# Fitting a minibinder to lipoate--protein ligase

A tryptophan on a strand of the target offered this site's most distinctive feature: a broad aromatic ring, with two phenylalanines and several charged residues nearby. The target was lipoate--protein ligase from Nitrososphaerota, possibly a single domain of it, and the binder had 82 residues. All structures and outcomes here were computed, not measured.

Target sequence: MRRFLGGLALSAGTRKCIVYRSERGKTIRLCITVSDGKIAYATFTGDFFGEPAEEFQRLGELLVGLRVDDVDEMMRRIDSFFEKSVTWLAGASPEDFKQALRKILENL

Starting binder: NEEEKEAEVTIDVKEEEVDGEKIVIVTIRIENPNDGKSYVYNGEVSPDNPTPIEDLEKYPDKPKMTKKQVRAVAEELLEIAQ

Structure prediction before any mutation:
């Protein structure tokens, strides 16, 4: 049985995380796993509360399946989420999430 | 209901490892049975980051919680941060 820890373990994707800090000092951590140029997994955590909870728990799913070079589509999905799915947000603004995304994409 | 039910608050703690460092992530859910709204916080806790629950007082539409609930959550977050 082959050990999972070799170079073949990277076929599940490469994980990268960044922390974005807004001018107000609120932070967002964004972690993504990239496989074959596509986002396989993504999470946003940070200094924000959101309503509805169910939509915010699925926030990272907005990006899954998108190519990392399709920046316009990723941004559009974030905009649509905050416009159509969110009723209340504290701590961070929608722009802060987009800035976190820009930061991680610039550091791939 | 003639009695307003207090919010239902849950706290889940998870450790993750990022670049060889462990981080502690807390998920706080606040569910208000009286209006059906639910709120979530999903962030890191540390000794230098006070409880996010008390920061909610700064927002006009904050989740409705009793003072006892706010205090209990704040105490638990402080214990988690240690």
């Amino acid at each position: 049985m082959r050990r999972f820890l070799g170079g073949l373990a990277l076929s599940a994707g490469t994980r990268k995380c960044i922390v974005y800090r807004s001018e107000r000092g609120k932070t967002i951590r964004l972690c993504i796993t990239v496989s074959d140029g596509k986002i396989a997994y993504a999470t946003f955590t940070g200094d924000f509360f959101g309503e509805p909870a169910e939509e915010f728990q699925r926030l990272g799913e907005l990006l899954v399946g998108l190519r990392v070079d399709d920046v316009d589509e990723m941004m559009r999905r974030i905009d649509s989420f905050f416009e159509k799915s969110v009723t209340w947000l504290a701590g961070a603004s929608p722009e802060d999430f987009k800035q976190a995304l820009r930061k991680i994409l610039e550091n791939l | 209901n003639e009695e307003e039910k207090e919010a239902e608050v849950t706290i889940d703690v998870k450790e993750e490892e990022v670049d060889g460092e462990k981080i502690v992530i807390v998920t706080i859910r606040i569910e208000n049975p009286n209006d059906g709204k639910s709120y979530v916080y999903n962030g890191e806790v540390s000794p230098d980051n006070p409880t996010p629950i008390e920061d909610l007082e700064k927002y006009p539409d904050k989740p409705k919680m009793t003072k006892k609930q706010v205090r209990a959550v704040a105490e638990e977050l402080l214990e988690i941060a240690q």

The binder's third strand paired with the target backbone at G46, G50 and A53, while its first helix lay against target F49 and W88. Each design made swaps in the incumbent, the best binder so far, and was compared with it.

## I30→L and Y59→F

This design underperformed badly in silico, with no reliable pose. Binder I30, on the second strand, had grazed target F49. Helix residue Y59 had packed against target W88 and A90 and hydrogen-bonded to the G91 backbone. Phenylalanine lacks the hydroxyl, but either swap could have been responsible.

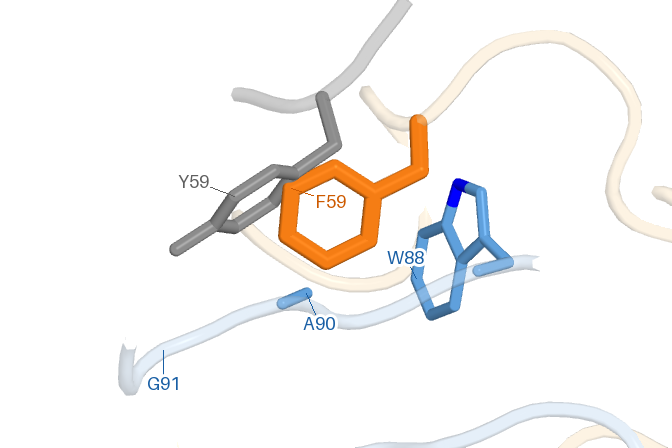
Y59→F laid onto the earlier pose near target W88, A90 and G91, with the old side chain gray, the new one orange and target residues blue. Only one of the repeated predictions is pictured each time, with dashes for its possible hydrogen bonds; the text follows the consensus of the predictions, so the two can differ.

## V40→M and Y59→V

The pair underperformed heavily in silico and could not be placed confidently. Binder V40, on the third strand, had bonded backbone to backbone with target G50 and packed against A53 and F56. Methionine is less suited to strands, and valine at 59 removed a ring; either might have mattered.

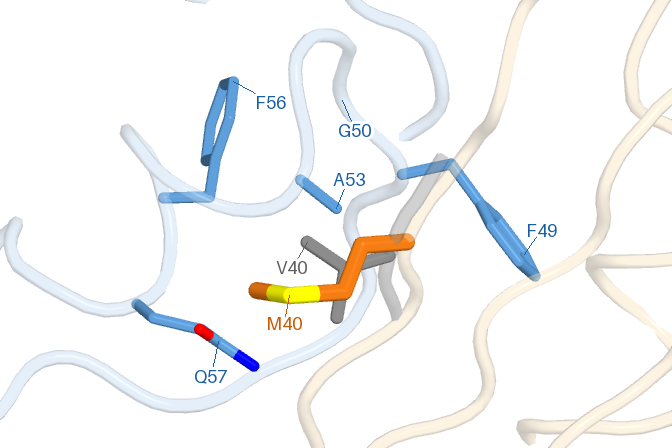
V40→M beside target G50, A53 and F56.

## I30→V and V40→M

With these swaps, the binder fell far behind in silico, and its pose was uncertain. Keeping Y59 was therefore not enough. Shortening I30 beside target F49, or lengthening V40 beside A53 and F56, may have spoiled the fit.

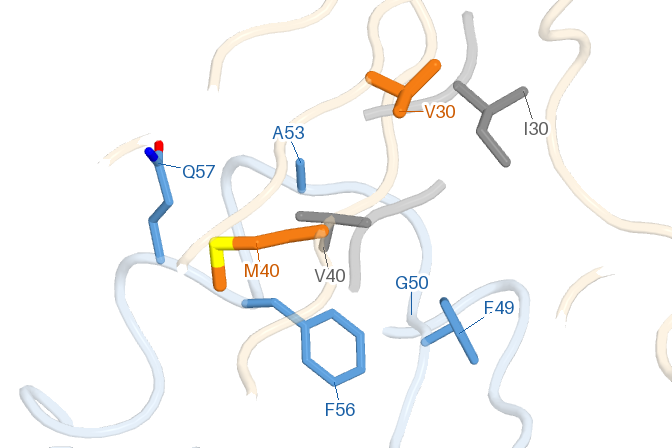
V40→M and I30→V near target F49, A53 and F56.

## T51→S and D61→N

This design outperformed the starting binder in silico and became the incumbent. Both swaps lay in the first helix. Binder position 51 had no steady target contact before or after, while 61 went from packing against target W88 to a backbone hydrogen bond with it. Removing a charge beside the ring may have helped, though neither swap was tested alone.

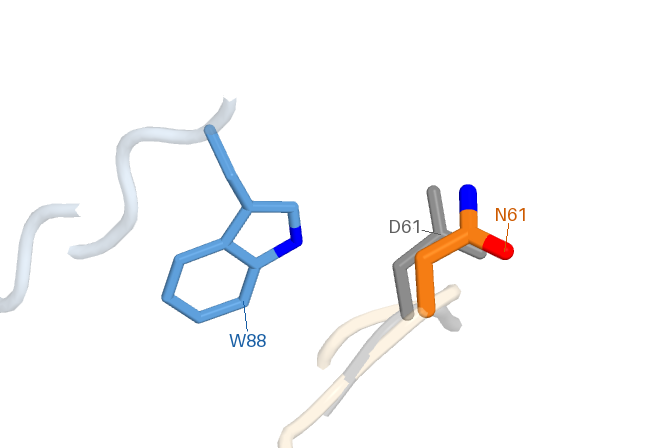
D61→N beside target W88.

## K37→I and E44→V

A large loss in silico followed, with no dependable pose. On the binder's third strand, K37 had rested against target E51, and E44 had formed a salt bridge with target R29. Both swaps put hydrocarbon opposite a charge, a plausible cost.

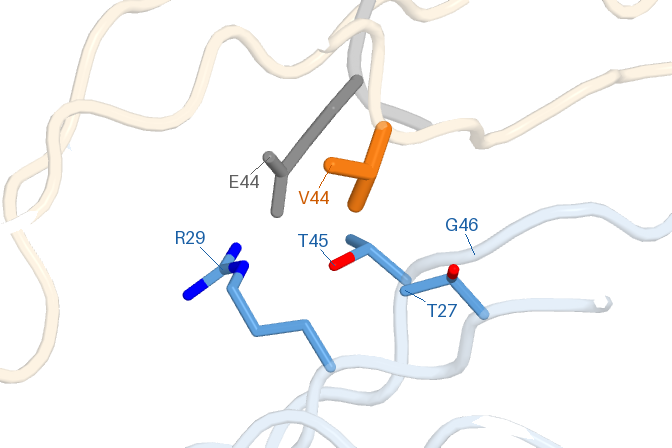
E44→V near target T27, R29 and T45.

## K37→H and L56→W

The design underperformed sharply in silico. Binder H37 still touched target E51, and W56 in the helix met target F49 and W88, as leucine had. The contacts did not explain the loss, although histidine is mostly uncharged and tryptophan needs more room.

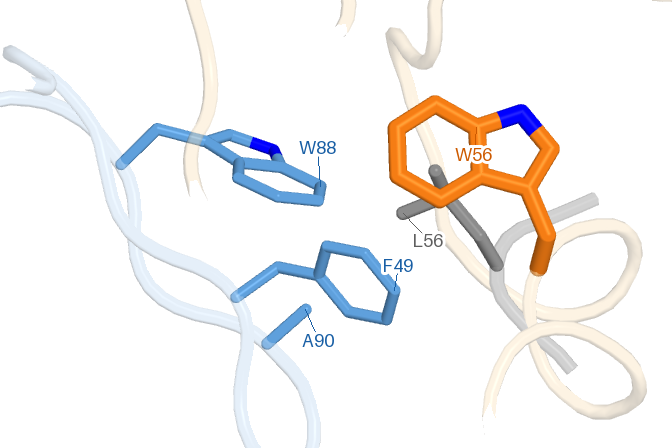
L56→W near target F49, W88 and A90.

## V40→A and P60→I

These swaps underperformed by a wide margin in silico, leaving the pose unresolved. Alanine offered less surface for target A53 and F56. Isoleucine replaced a binder helix proline whose backbone had hydrogen-bonded to target W88. Their effects could not be separated.

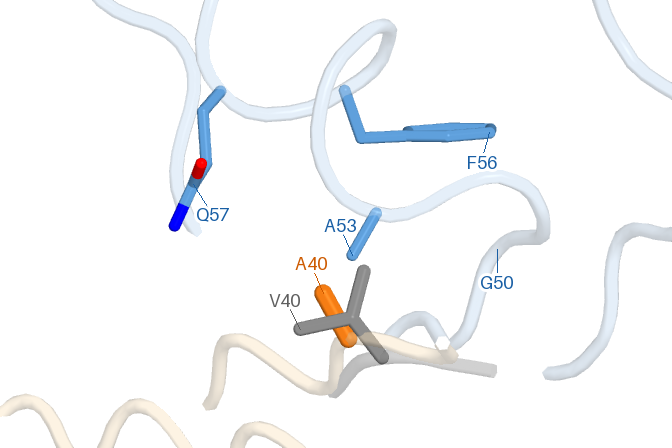
V40→A near target A53, F56 and Q57.

## Y59→K

Alone, this swap underperformed severely in silico and gave no credible pose. Binder Y59 had covered target W88 and A90, so a flexible, charged chain was probably a poor substitute for its ring.

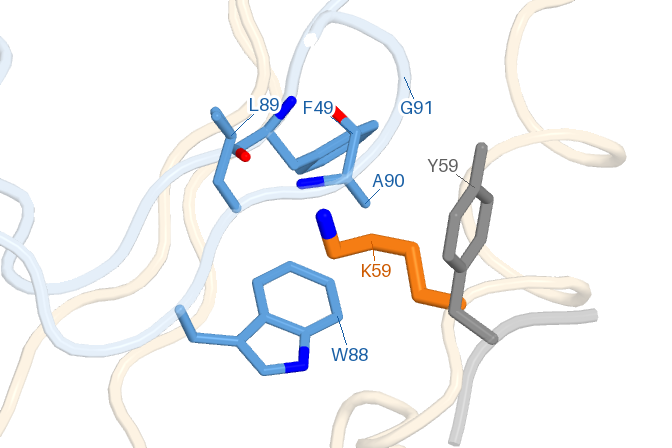
Y59→K laid onto the earlier pose near target W88, A90 and G91.

## V40→L and N42→F

The result fell far short of the incumbent in silico. Both binder strand residues kept their backbone bonds; L40 additionally reached target Q57, and F42 met target T43, F44 and T45. Elsewhere, binder I28 left target F49, and Y59 lost its bond to target G91. The added bulk may have shifted the binder.

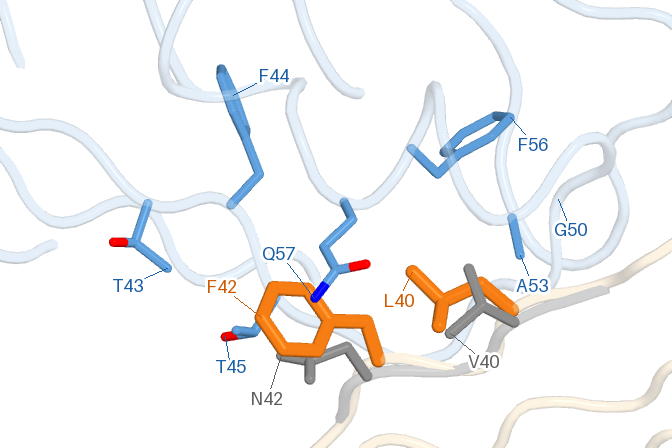
V40→L and N42→F near target T43, F44, T45, F56 and Q57.

## V18→I and Y39→H

This design roughly matched the incumbent in silico and was not kept. On the binder's first strand, I18 retained target C17 and reached target R29. On the third, H39 met target E51 and W88 as tyrosine had, suggesting that a smaller ring could serve.

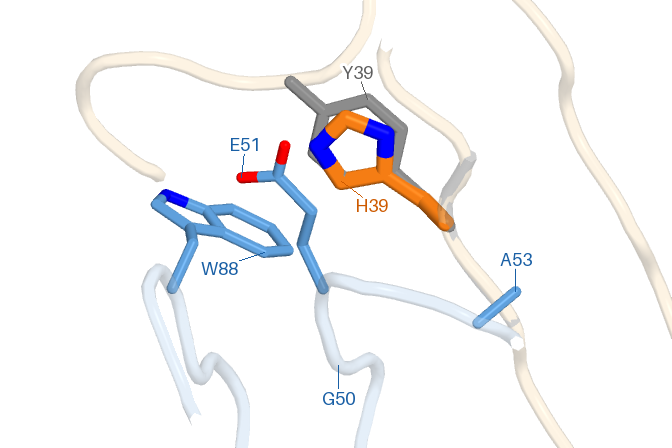
Y39→H near target E51 and W88.

## Y41→K and N49→L

The binder underperformed greatly in silico and had no trustworthy pose. Its strand residue Y41 had hydrogen-bonded to target D47 and packed against D47 and F49, while its loop residue N49 had brushed D47. Losing the ring, or putting leucine near an acid, could have hurt.

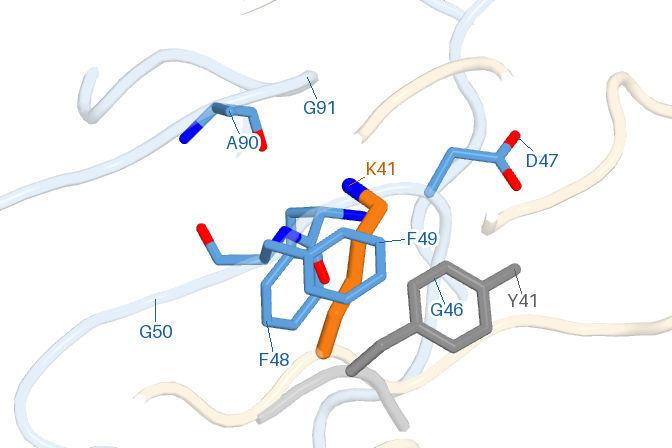
Y41→K laid onto the earlier pose near target D47, F48 and F49.

## D55→L and P60→A

Together, these helix swaps outperformed the incumbent in silico and were carried forward. Binder position 55 traded a salt bridge with target K26 for packing against D47 and F48, while A60 gave up proline's backbone bond to target W88. Binder Y59 gained target F49 but lost its bond to G91. Nonpolar packing or a more regular helix may have outweighed the lost bonds.

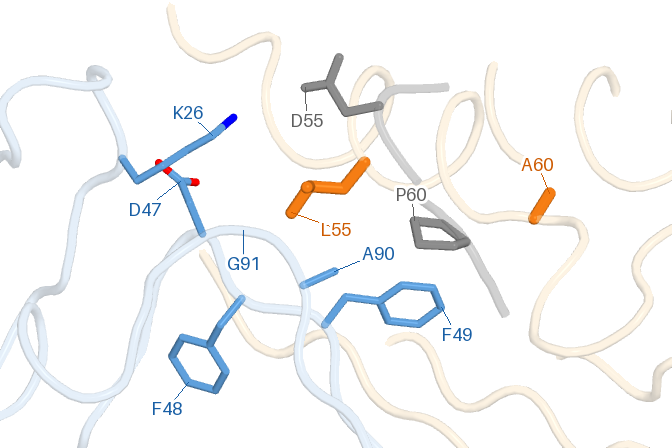
D55→L and P60→A near target K26, D47, F48 and F49.

## K37→W

This single swap underperformed markedly in silico. The binder's new strand tryptophan kept target E51 and added T87, so extra contact did not ensure improvement. Losing the positive charge beside that glutamate was a possible cause.

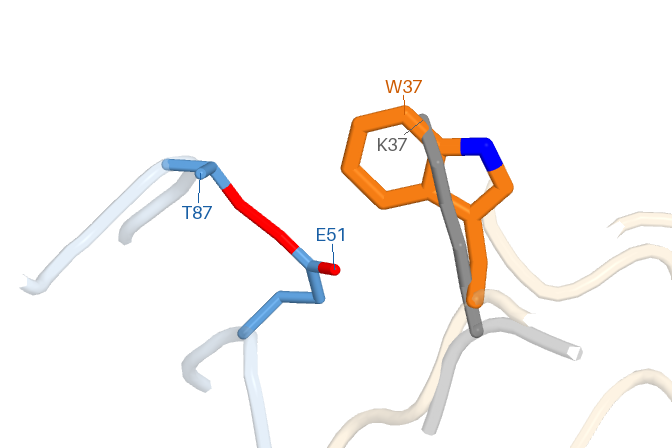
K37→W beside target E51 and T87.

## V40→A and N42→F

In silico, the combination trailed the incumbent by a long way. The strand's backbone bonds survived, but binder A40 lost target F56, while F42 met target F48, F56 and Q57. The new ring apparently could not compensate for valine, or carried its own cost.

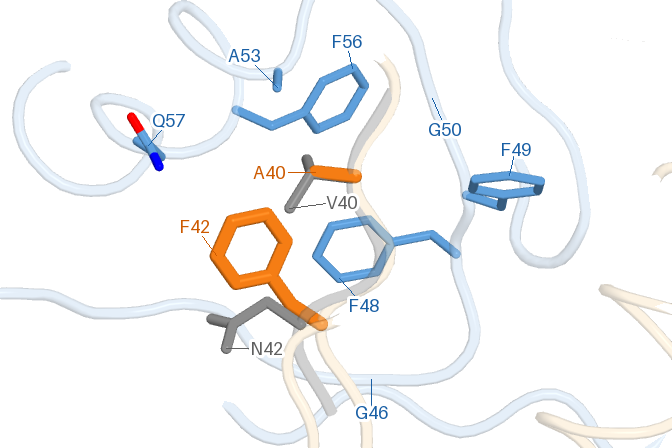
N42→F and V40→A near target F48, A53, F56 and Q57.

## E44→D and Y59→K

This design underperformed steeply in silico. Binder D44 preserved the salt bridge with target R29, while K59 reached target W88 and A90 but not F49. Since Y59→K had already been costly alone, it was the likelier cause.

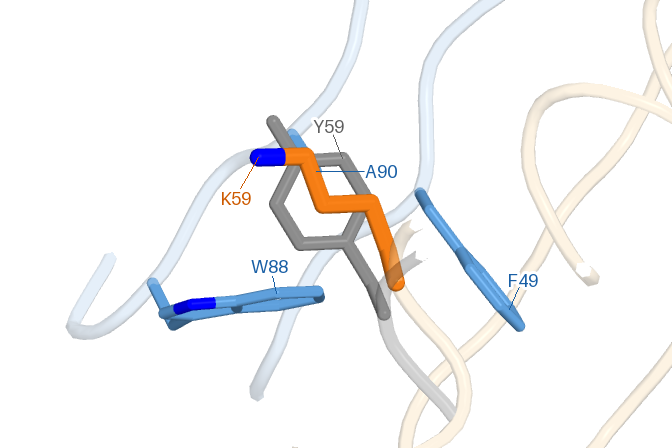
Y59→K near target F49, W88 and A90.

## K37→R

Arginine performed on a par with lysine in silico, and the incumbent stayed. Binder R37 packed against target E51 and added a salt bridge. Unlike isoleucine, histidine and tryptophan, it kept a full positive charge, which may explain why it was tolerated.

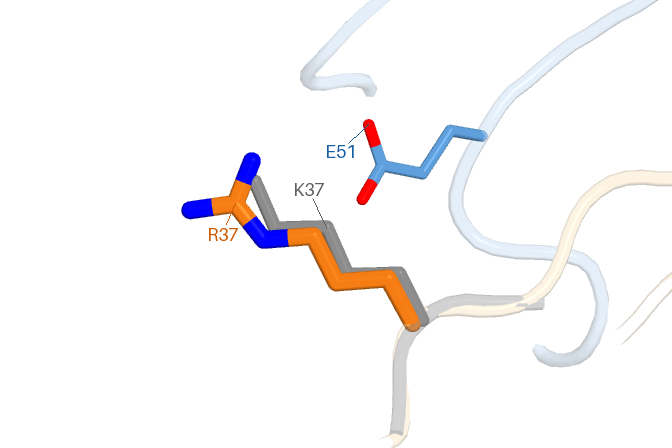
K37→R beside target E51.

## N42→S and L55→N

The pair underperformed substantially in silico. Binder S42 kept its backbone bond to target G46 and touched F48, while N55 exchanged packing against target D47 and F48 for a hydrogen bond to D47. This fitted a preference for nonpolar bulk at 55, although serine may have contributed.

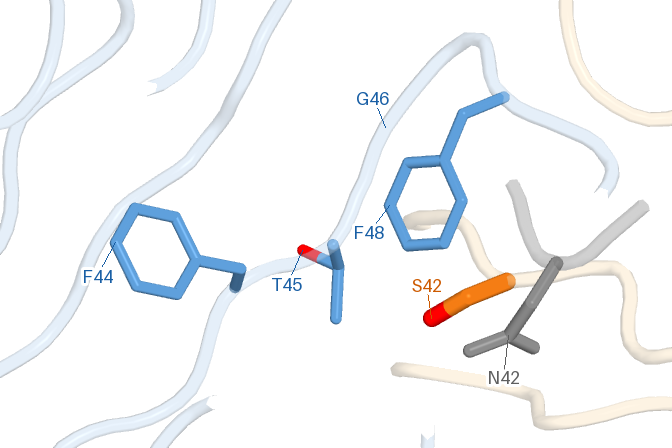
N42→S near target G46 and F48.

## P63→F

This swap outperformed the incumbent in silico and replaced it. At the end of the binder's contacting helix, proline had only skimmed target F49, whereas phenylalanine packed against both F49 and W88. Binder I28 also regained target F49. The ring probably filled out this aromatic cluster.

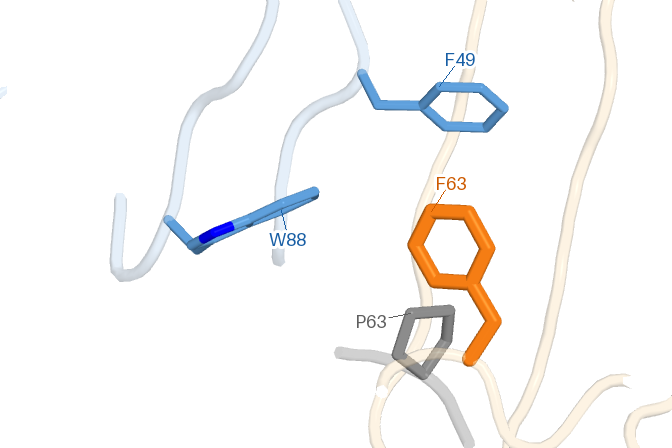
P63→F beside target F49 and W88.

## I30→R

Arginine here underperformed drastically in silico. Binder I30 had by now settled against target F49, but R30 made no steady target contact, and neighboring I28 lost F49 too. A charged chain probably disrupted this nonpolar patch on the second strand.

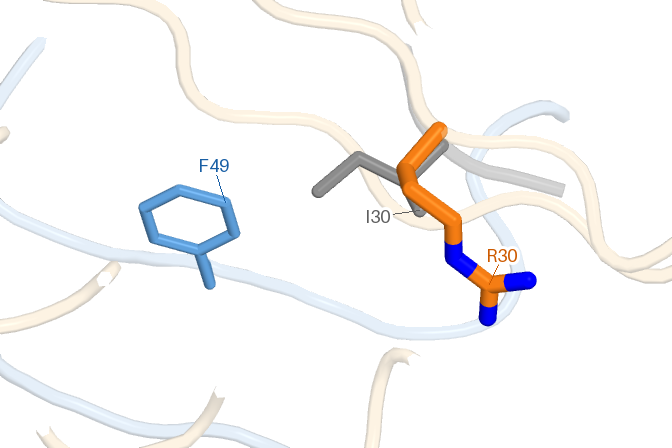
I30→R near target F49.

## What the target wants from a binder

The best design carried T51→S, D55→L, P60→A, D61→N and P63→F. It far outperformed the start in silico, with a confidently predicted interface.

Final binder: NEEEKEAEVTIDVKEEEVDGEKIVIVTIRIENPNDGKSYVYNGEVSPDNPSPIELLEKYANKFKMTKKQVRAVAEELLEIAQ

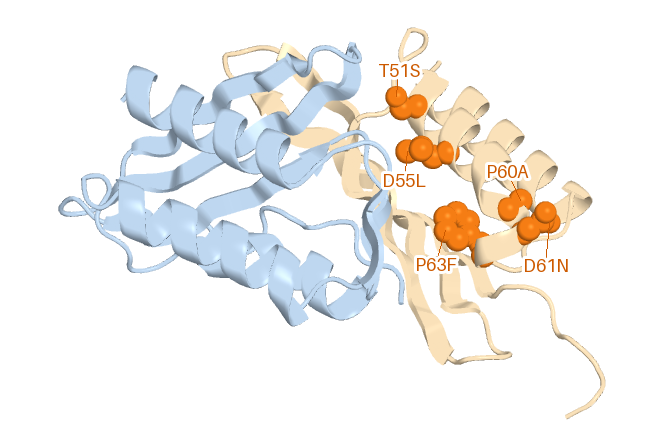
The final complex, with the target pale blue, the binder pale orange and side chains changed from the start as orange spheres.

The predictions favored nonpolar cover for target F48, F49 and W88. Binder I28, I30, Y41, L55, L56, Y59 and F63 supplied it, with single swaps supporting isoleucine at 30, tyrosine at 59 and phenylalanine at 63.

They also favored a binder strand paired with the target backbone through S38, V40 and N42. Every design that altered the compact V40 or N42 lost ground, though always with a second swap present. At the edges, lysine or arginine at binder 37 suited target E51, and the acid at binder 44 bridged to target R29.

The clearest changes to avoid were positive charges at binder 30 or 59 and tryptophan at 37. Added bulk was favored at 63, beside the target's aromatic rings, while extra contacts elsewhere often brought no predicted gain.